The target is a DUF306 domain-containing protein from Sphingomonas pseudosanguinis: MKCKLLLLCLLASCGSQEREVWTSVAMDGRRRSGFEIVTQDGQIVAGFDGCNRWAVSAQKDMINTELEECASDPLRAAYWALVRDGGAKPVRQERQLLLRRSGHQGIFIPKQ

The starting binder is a 71-residue miniprotein: MNLEEYQKAVRERGAKVLKLQYKQKTKIATLTILTPKGRVKVRSRFKHGSPFDDDPKGDFEEALEQLEELL

A model of the two together, with the target as the first chain:
């Protein structure tokens, strides 16, 4: 009984996190909140670019975006440089998710 | 022209961009646009970047020309 419960607790502690939602705290060295990324099994599959929510298709080859009228935001292009084309490889350090690609960088924290 | 400028140009012509679908490997964007005659789809290849770049260099102008043929 005790060994089974401990083993189940250890397995639960080692269980995968299938879907995580992250929110930005910095973009290109500037404090910026409101960008989001969604990871699933370590891959970027959806997000929010400060205006439009987007997701990749089940085959992960197509970005789908319902479009709103957006205010201009000079960091939106930096965000997209980090998340398009399968996204930069995320680096997890403590409670942060770090993205860096094409001269851009983003620092994200768990949204929940 | 970028995506925000394209949306403005479409609105100036009495229409509204509802949706963007972008195939990343082929670089083909499909724009779903509500016009007075109903919904239409415009497909355009983004040769100079992506529809999310600040400057995709003429690619949205081609999409706008295609929309004008449908209006």
């Amino acid at each position: 009984m005790k060994c089974k419960l401990l083993l189940l607790c250890l397995l639960a502690s080692c269980g995968s996190q299938e879907r995580e939602v992250w929110t930005s705290v910095a973009m290109d060295g500037r404090r910026r909140s409101g960008f989001e990324i969604v990871t699933q099994d370590g891959q970027i599959v959806a997000g929010f670019d400060g205006c439009n929510r987007w997701a990749v298709s089940a085959q992960k080859d197509m970005i789908n975006t319902e479009l709103e009228e957006c205010a201009s935001d000079p960091l939106r292009a930096a965000y997209w440089a980090l998340v398009r084309d399968g996204g930069a490889k995320p680096v997890r350090q403590e409670r942060q998710l770090l993205l860096r690609r094409s001269g851009h960088q983003g620092i994200f924290i768990p949204k929940q | 022209m970028n995506l925000e400028e394209y949306q403005k140009a479409v609105r100036e012509r009495g229409a509204k961009v509802l949706k963007l679908q972008y195939k990343q490997k082929t670089k083909i964007a499909t724009l779903t646009i509500l016009t007075p005659k109903g919904r239409v789809k415009v497909r355009s290849r983004f040769k100079h970047g992506s529809p999310f770049d600040d400057d995709p260099k003429g690619d949205f102008e081609e999409a706008l020309e295609q929309l004008e043929e449908l209006l």

The site centres on a target strand running from Met62 to Leu67, with flanking loops and a nearby helix bearing Arg76 and Trp80. The binder's first strand pairs with this segment through backbone hydrogen bonds. Its first helix lies by target Leu67 and Glu69, and its loop around Phe52 reaches target Ile63, Trp80 and Arg84. Every structure and binding outcome here is computed, and nothing has been measured. Each round modifies the baseline, the best design up to that point.

Round 1 changes Leu20 to Val in the first strand, and predicted binding is reduced. Both residues pair with the backbone of target Thr65 and pack against target Leu67, while binder Lys19 gains a salt bridge to target Glu66. These contacts do not explain the loss, though the shorter valine may fill the space less well. Leu20 stays.

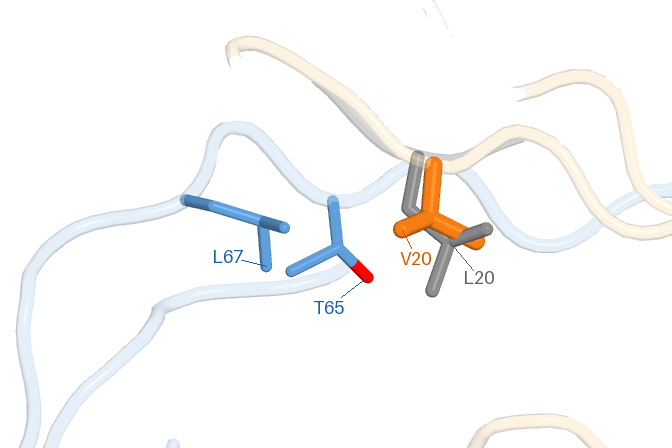
Leu20 to Val beside target Thr65 and Leu67, with the old side chain gray, the new one orange and target residues blue. Here and below, any dashes link polar atoms that lie close in one sampled model; a bond that most other predictions lack is treated as absent in the text.

Round 2 puts Val17 to Ala, Leu18 to Ile and Lys23 to Asn into the same strand, and predicted affinity rises sharply. Ala17 gives up valine's contact with target Leu67, while Ile18 adds packing on that leucine to the existing backbone bond. Asn23 rests on target Met62 as lysine did. Isoleucine's β-branched shape suits a strand and may help, but no substitution can be credited alone. All three enter the baseline.

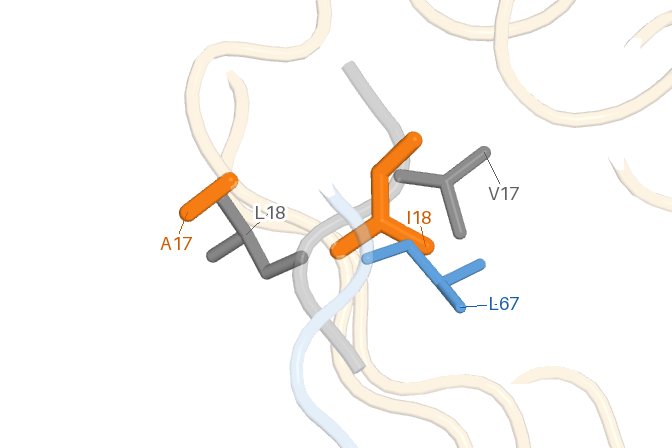
Leu18 to Ile and Val17 to Ala near target Leu67.

Carrying Glu4 to Lys, Ile18 to Thr and Gln24 to Ala, the round 3 binder is expected to attach less firmly. Lys4 trades a salt bridge with target Arg76 for a hydrogen bond to the target's Cys70 backbone. Thr18 keeps the strand pairing but stops packing on target Leu67. In the loop after the strand, Gln24 hydrogen-bonds to the backbones of target Lys60 and Asp85 and packs on Asp61 and Ile63. Alanine loses these, keeping the backbone bond to Asp61 and resting against Asp85. Any of the losses could matter, and the baseline stands.

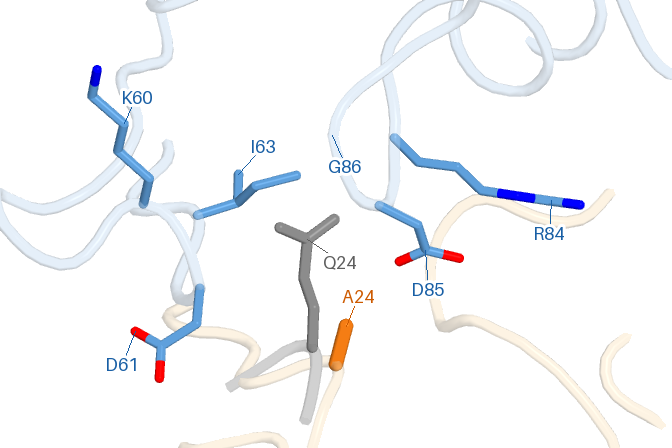
Gln24 to Ala among target Lys60, Asp61, Ile63 and Asp85.

Predicted binding after Tyr22 to His, in round 4, is about unchanged. This strand position pairs with target Ile63 through its backbone, which either residue can supply. Binder Phe52 moves from target Ile63 to Thr65, and binder Gln24 loses its bond to target Lys60, at no evident net cost. Tyr22 is retained.

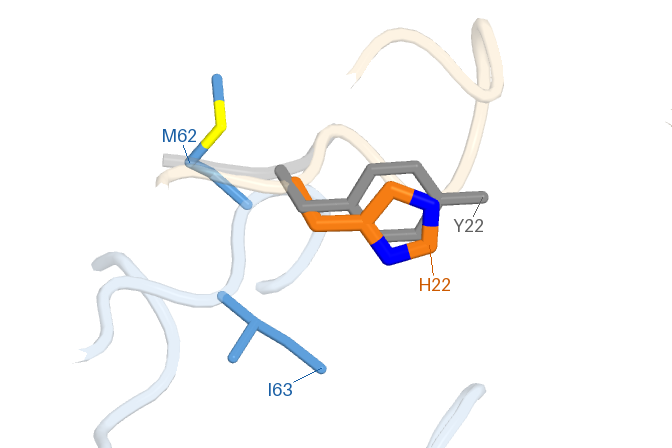
Tyr22 to His beside target Met62 and Ile63.

Round 5 combines Gln7 to Lys, Gln24 to Asn and Ser50 to Ala, and predicted affinity falls steeply. The variant has no reliable placement on the target, so its contacts cannot be read. In the baseline, helix residue Gln7 bonds to the target's Glu68 backbone and packs on Glu69, while loop residue Ser50 only grazes target Arg84. Asn24 may be too short for glutamine's hydrogen bonds, but the cause is unresolved. The set is dropped.

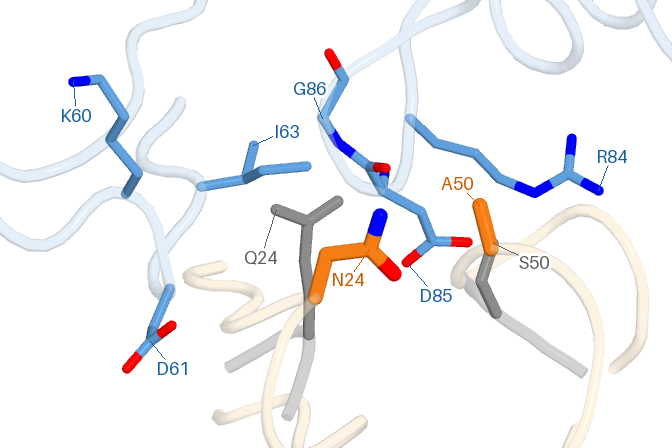
Gln24 to Asn and Ser50 to Ala, laid onto the baseline pose, with target Lys60, Asp61, Arg84 and Asp85.

With Gln7 to Val in round 6, the binder is predicted to hold more firmly. Valine gives up the hydrogen bond to target Glu68, stays against Glu69 and adds packing on Leu67. Binder Tyr22 also comes to rest on target Ile63. Covering the target leucine with a compact nonpolar group is apparently worth more than the polar bond. Val7 joins the baseline.

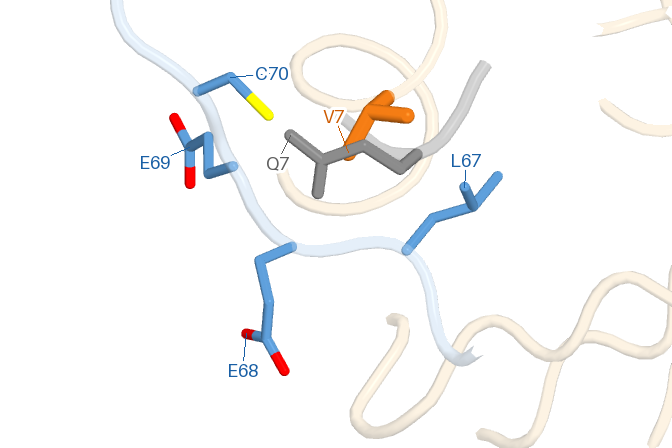
Gln7 to Val against target Leu67, Glu68 and Glu69.

Round 7 changes Asp53 to Met, leaving modelled binding about the same. This loop aspartate forms a salt bridge with target Arg84 and packs on Ala77 and Trp80. Methionine instead lies against target Trp80, Ala81 and the arginine, so nonpolar contact may compensate for the lost charge pair. Asp53 stays.

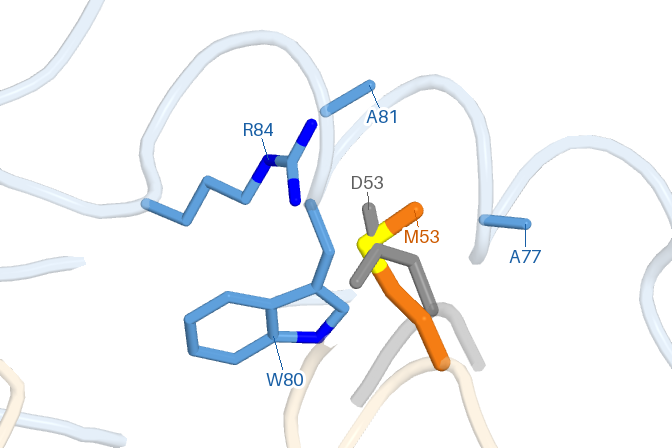
Asp53 to Met near target Ala77, Trp80, Ala81 and Arg84.

When round 8 introduces Ala17 to Leu, Ile18 to Leu and Lys27 to Asn, predicted affinity drops heavily. No dependable complex emerges. The substitutions add bulk where Ala17 skims target Glu66, replace the isoleucine that packs on target Leu67, and remove a second-strand lysine that pairs with target Asp85, albeit close to the like-charged Arg84. Their effects cannot be separated, and none is kept.

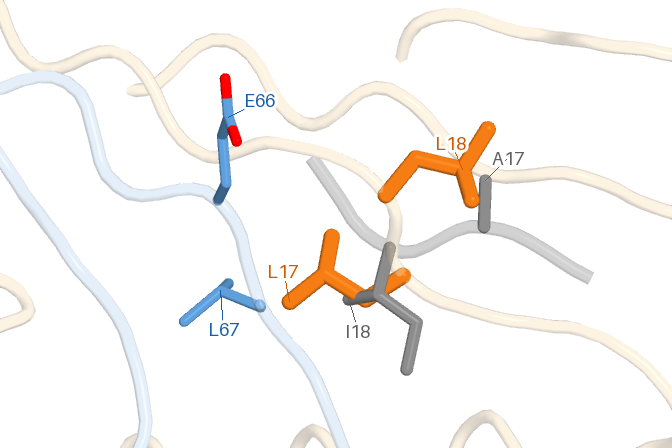
Ile18 to Leu and Ala17 to Leu near target Glu66 and Leu67.

Carrying Val7 to Lys, the round 9 binder is expected to attach far less firmly. Lysine hydrogen-bonds to the target's Glu68 backbone but loses the packing on Leu67 and Gli69's side of the pocket. A new salt bridge from binder Arg11 to target Glu69 does not rescue it. Despite the acidic neighbours, this position seems to need nonpolar packing more than positive charge, and lysine here may also have hurt round 5. Val7 remains.

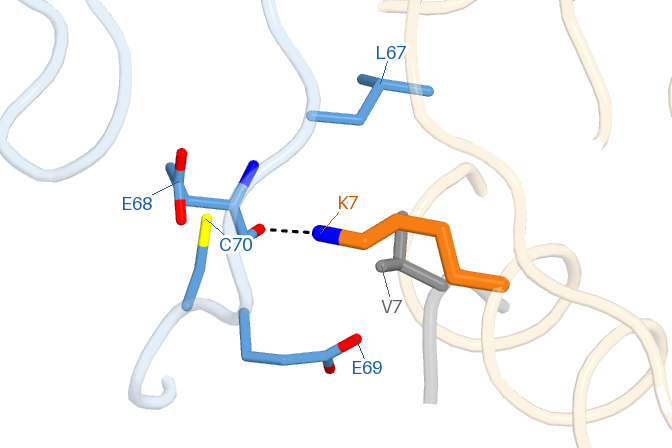
Val7 to Lys beside target Leu67, Glu68 and Glu69.

Predicted binding after Leu3 to Asn, in round 10, is greatly reduced. Leu3 packs from the first helix onto target Leu67, whereas asparagine sits against Cys70. Binder Val7 also loses target Leu67, and the salt bridge from binder Glu4 to target Arg76 breaks. The likely reading is that a polar residue here unseats the helix from its hydrophobic anchor. Leu3 is retained.

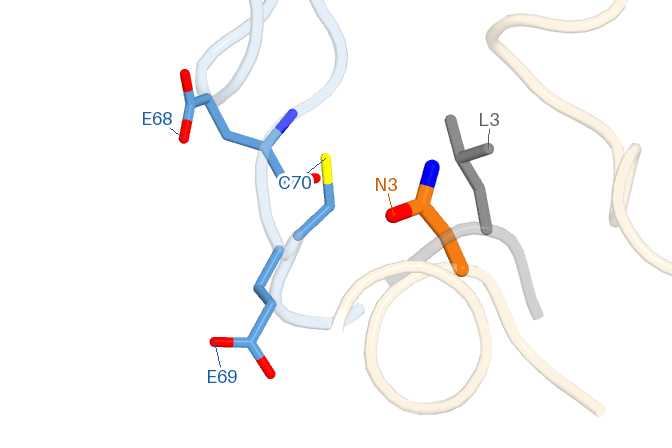
Leu3 to Asn, with the old binder laid onto the new pose, near target Glu68, Glu69 and Cys70.

Round 11 puts Leu31 to Phe into the second strand, and predicted affinity rises. Leucine scarcely reaches target Leu67, while the larger ring packs against it, plausibly filling out the nonpolar pocket formed by binder Leu3, Val7, Ile18 and Leu20. The gain comes despite binder Tyr22 losing its packing on target Ile63. Phe31 enters the baseline.

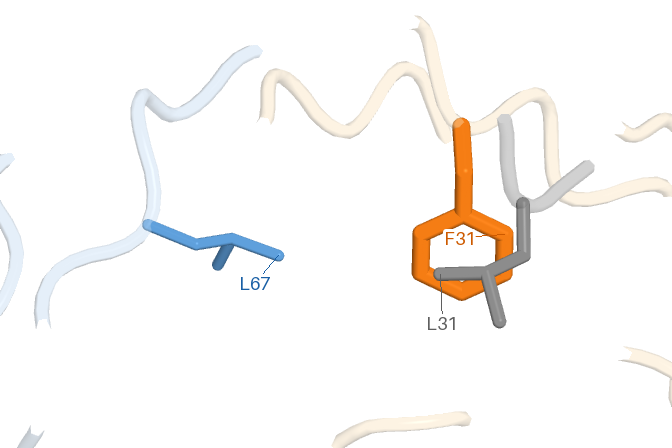
Leu31 to Phe next to target Leu67.

With Leu20 to Gln in round 12, the binder is predicted to hold less firmly. Glutamine keeps the backbone bond to target Thr65 and the contact with Leu67, but loses leucine's packing on the threonine. Together with round 1, this suggests the position needs both reach and nonpolar character. Leu20 stays.

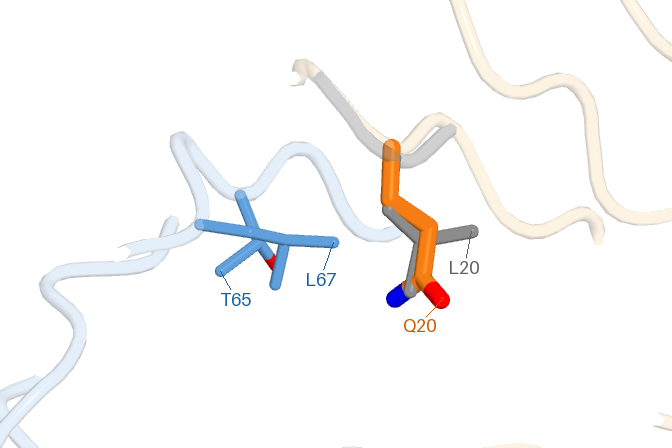
Leu20 to Gln beside target Thr65 and Leu67.

Round 13 changes Tyr22 to Phe, and modelled binding is essentially unchanged. The backbone bond to target Ile63 persists, and binder Phe52 adds contact with target Thr65. As with histidine, the tyrosine hydroxyl appears dispensable. The baseline stands.

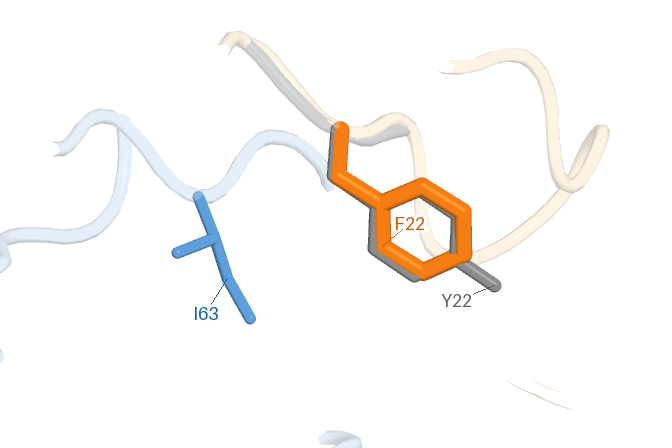
Tyr22 to Phe beside target Ile63.

When round 14 introduces Lys19 to Gln, predicted affinity holds. Both strand residues only brush target Thr65 and Glu66, so the charge probably contributes little here. Lys19 is retained.

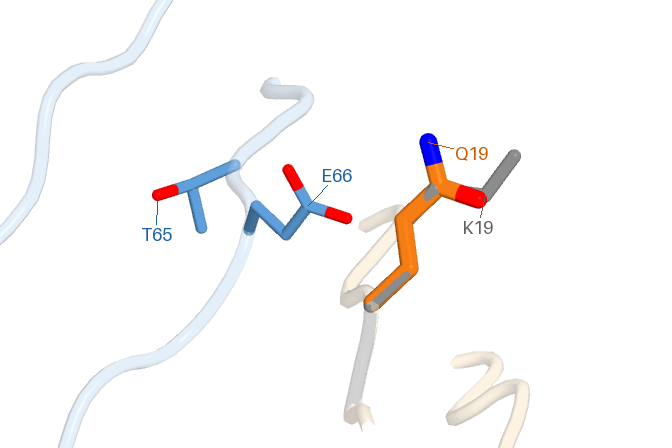
Lys19 to Gln near target Thr65 and Glu66.

Carrying Asn23 to Tyr, the round 15 binder is expected to attach about as firmly. The ring packs on target Met62 as asparagine does. Binder Gln21 and Tyr22 gain packing on target Met62 and Ile63 respectively, while binder Gln24 loses its bond to target Lys60. The extra bulk brings no evident benefit, and Asn23 stays.

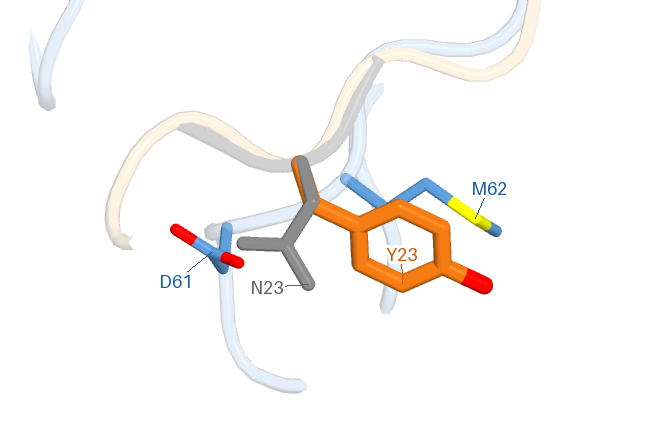
Asn23 to Tyr by target Asp61 and Met62.

Predicted binding after Glu4 to Ile, in round 16, is about the same. The helix exchanges its salt bridge with target Arg76 for packing on Cys70. Either the bridge is worth little or the new contact offsets it. Glu4 remains.

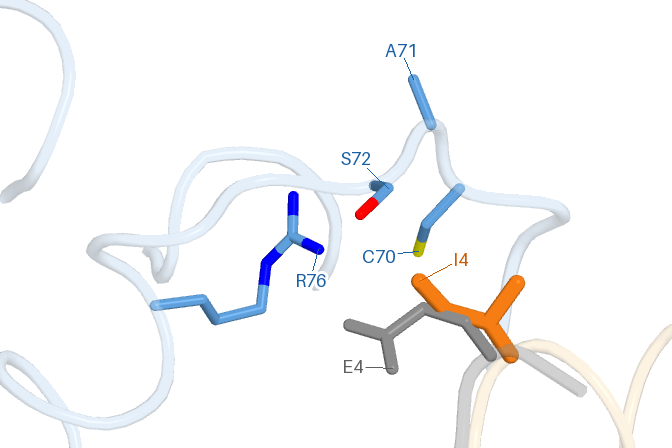
Glu4 to Ile near target Cys70 and Arg76.

Round 17 combines Leu3 to Phe, Val7 to Ile and Phe52 to Met, and predicted affinity falls sharply. The partners are unchanged: Phe3 meets target Leu67, Ile7 meets target Leu67 and Glu69, and Met52 meets target Ile63 and Trp80. Contacts therefore do not explain the result. Larger helix residues may crowd the pocket, or methionine may fit less well than the ring. None is kept.

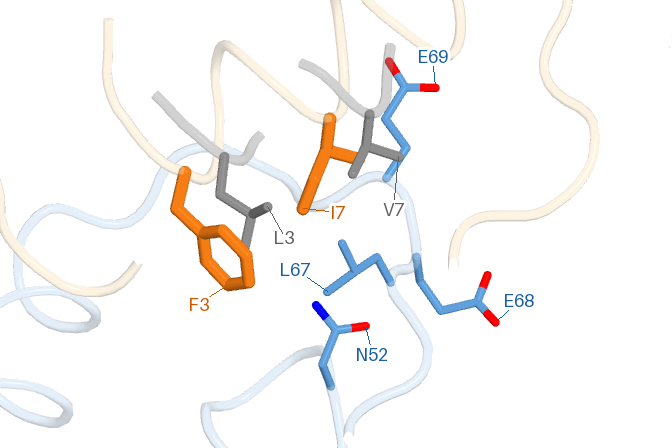
Val7 to Ile and Leu3 to Phe around target Leu67, Glu68 and Glu69.

The best design is the round 11 baseline, carrying Gln7 to Val, Val17 to Ala, Leu18 to Ile, Lys23 to Asn and Leu31 to Phe. It has a confidently modelled interface and is predicted to bind far better than the starting binder.

Its sequence is: MNLEEYVKAVRERGAKAIKLQYNQKTKIATFTILTPKGRVKVRSRFKHGSPFDDDPKGDFEEALEQLEELL

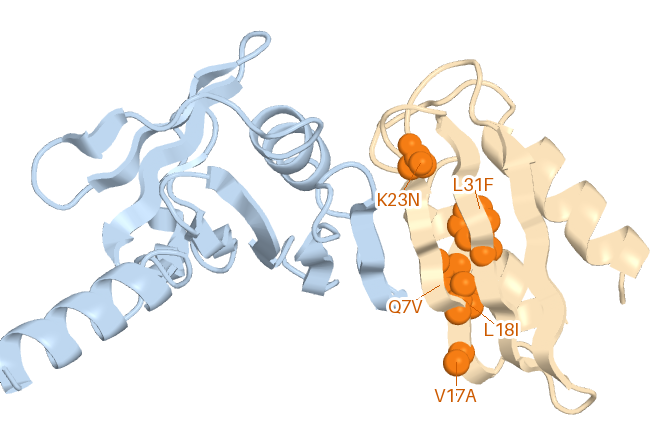
The whole final complex, with the target pale blue, the binder pale orange and side chains that differ from the start as orange spheres.

The predictions favor a binder that pairs its backbone with target Asp61, Ile63, Thr65 and Leu67 and surrounds Leu67 with well-fitted nonpolar side chains. That means leucine at binder positions 3 and 20, a compact valine at 7 and an aromatic ring at 31. Ile18 with Ala17, Gln24 reaching the target's loop backbones, Lys27 and Phe52 are worth preserving, though they were varied only in combinations. Binder positions 4, 19, 22, 23 and 53 tolerate the single substitutions tried, including loss of either salt bridge to the target's arginines. The predictions argue against polar or charged residues at 3, 7 and 20 and against shortening 20, and they call for caution in enlarging several side chains around target Leu67 at once.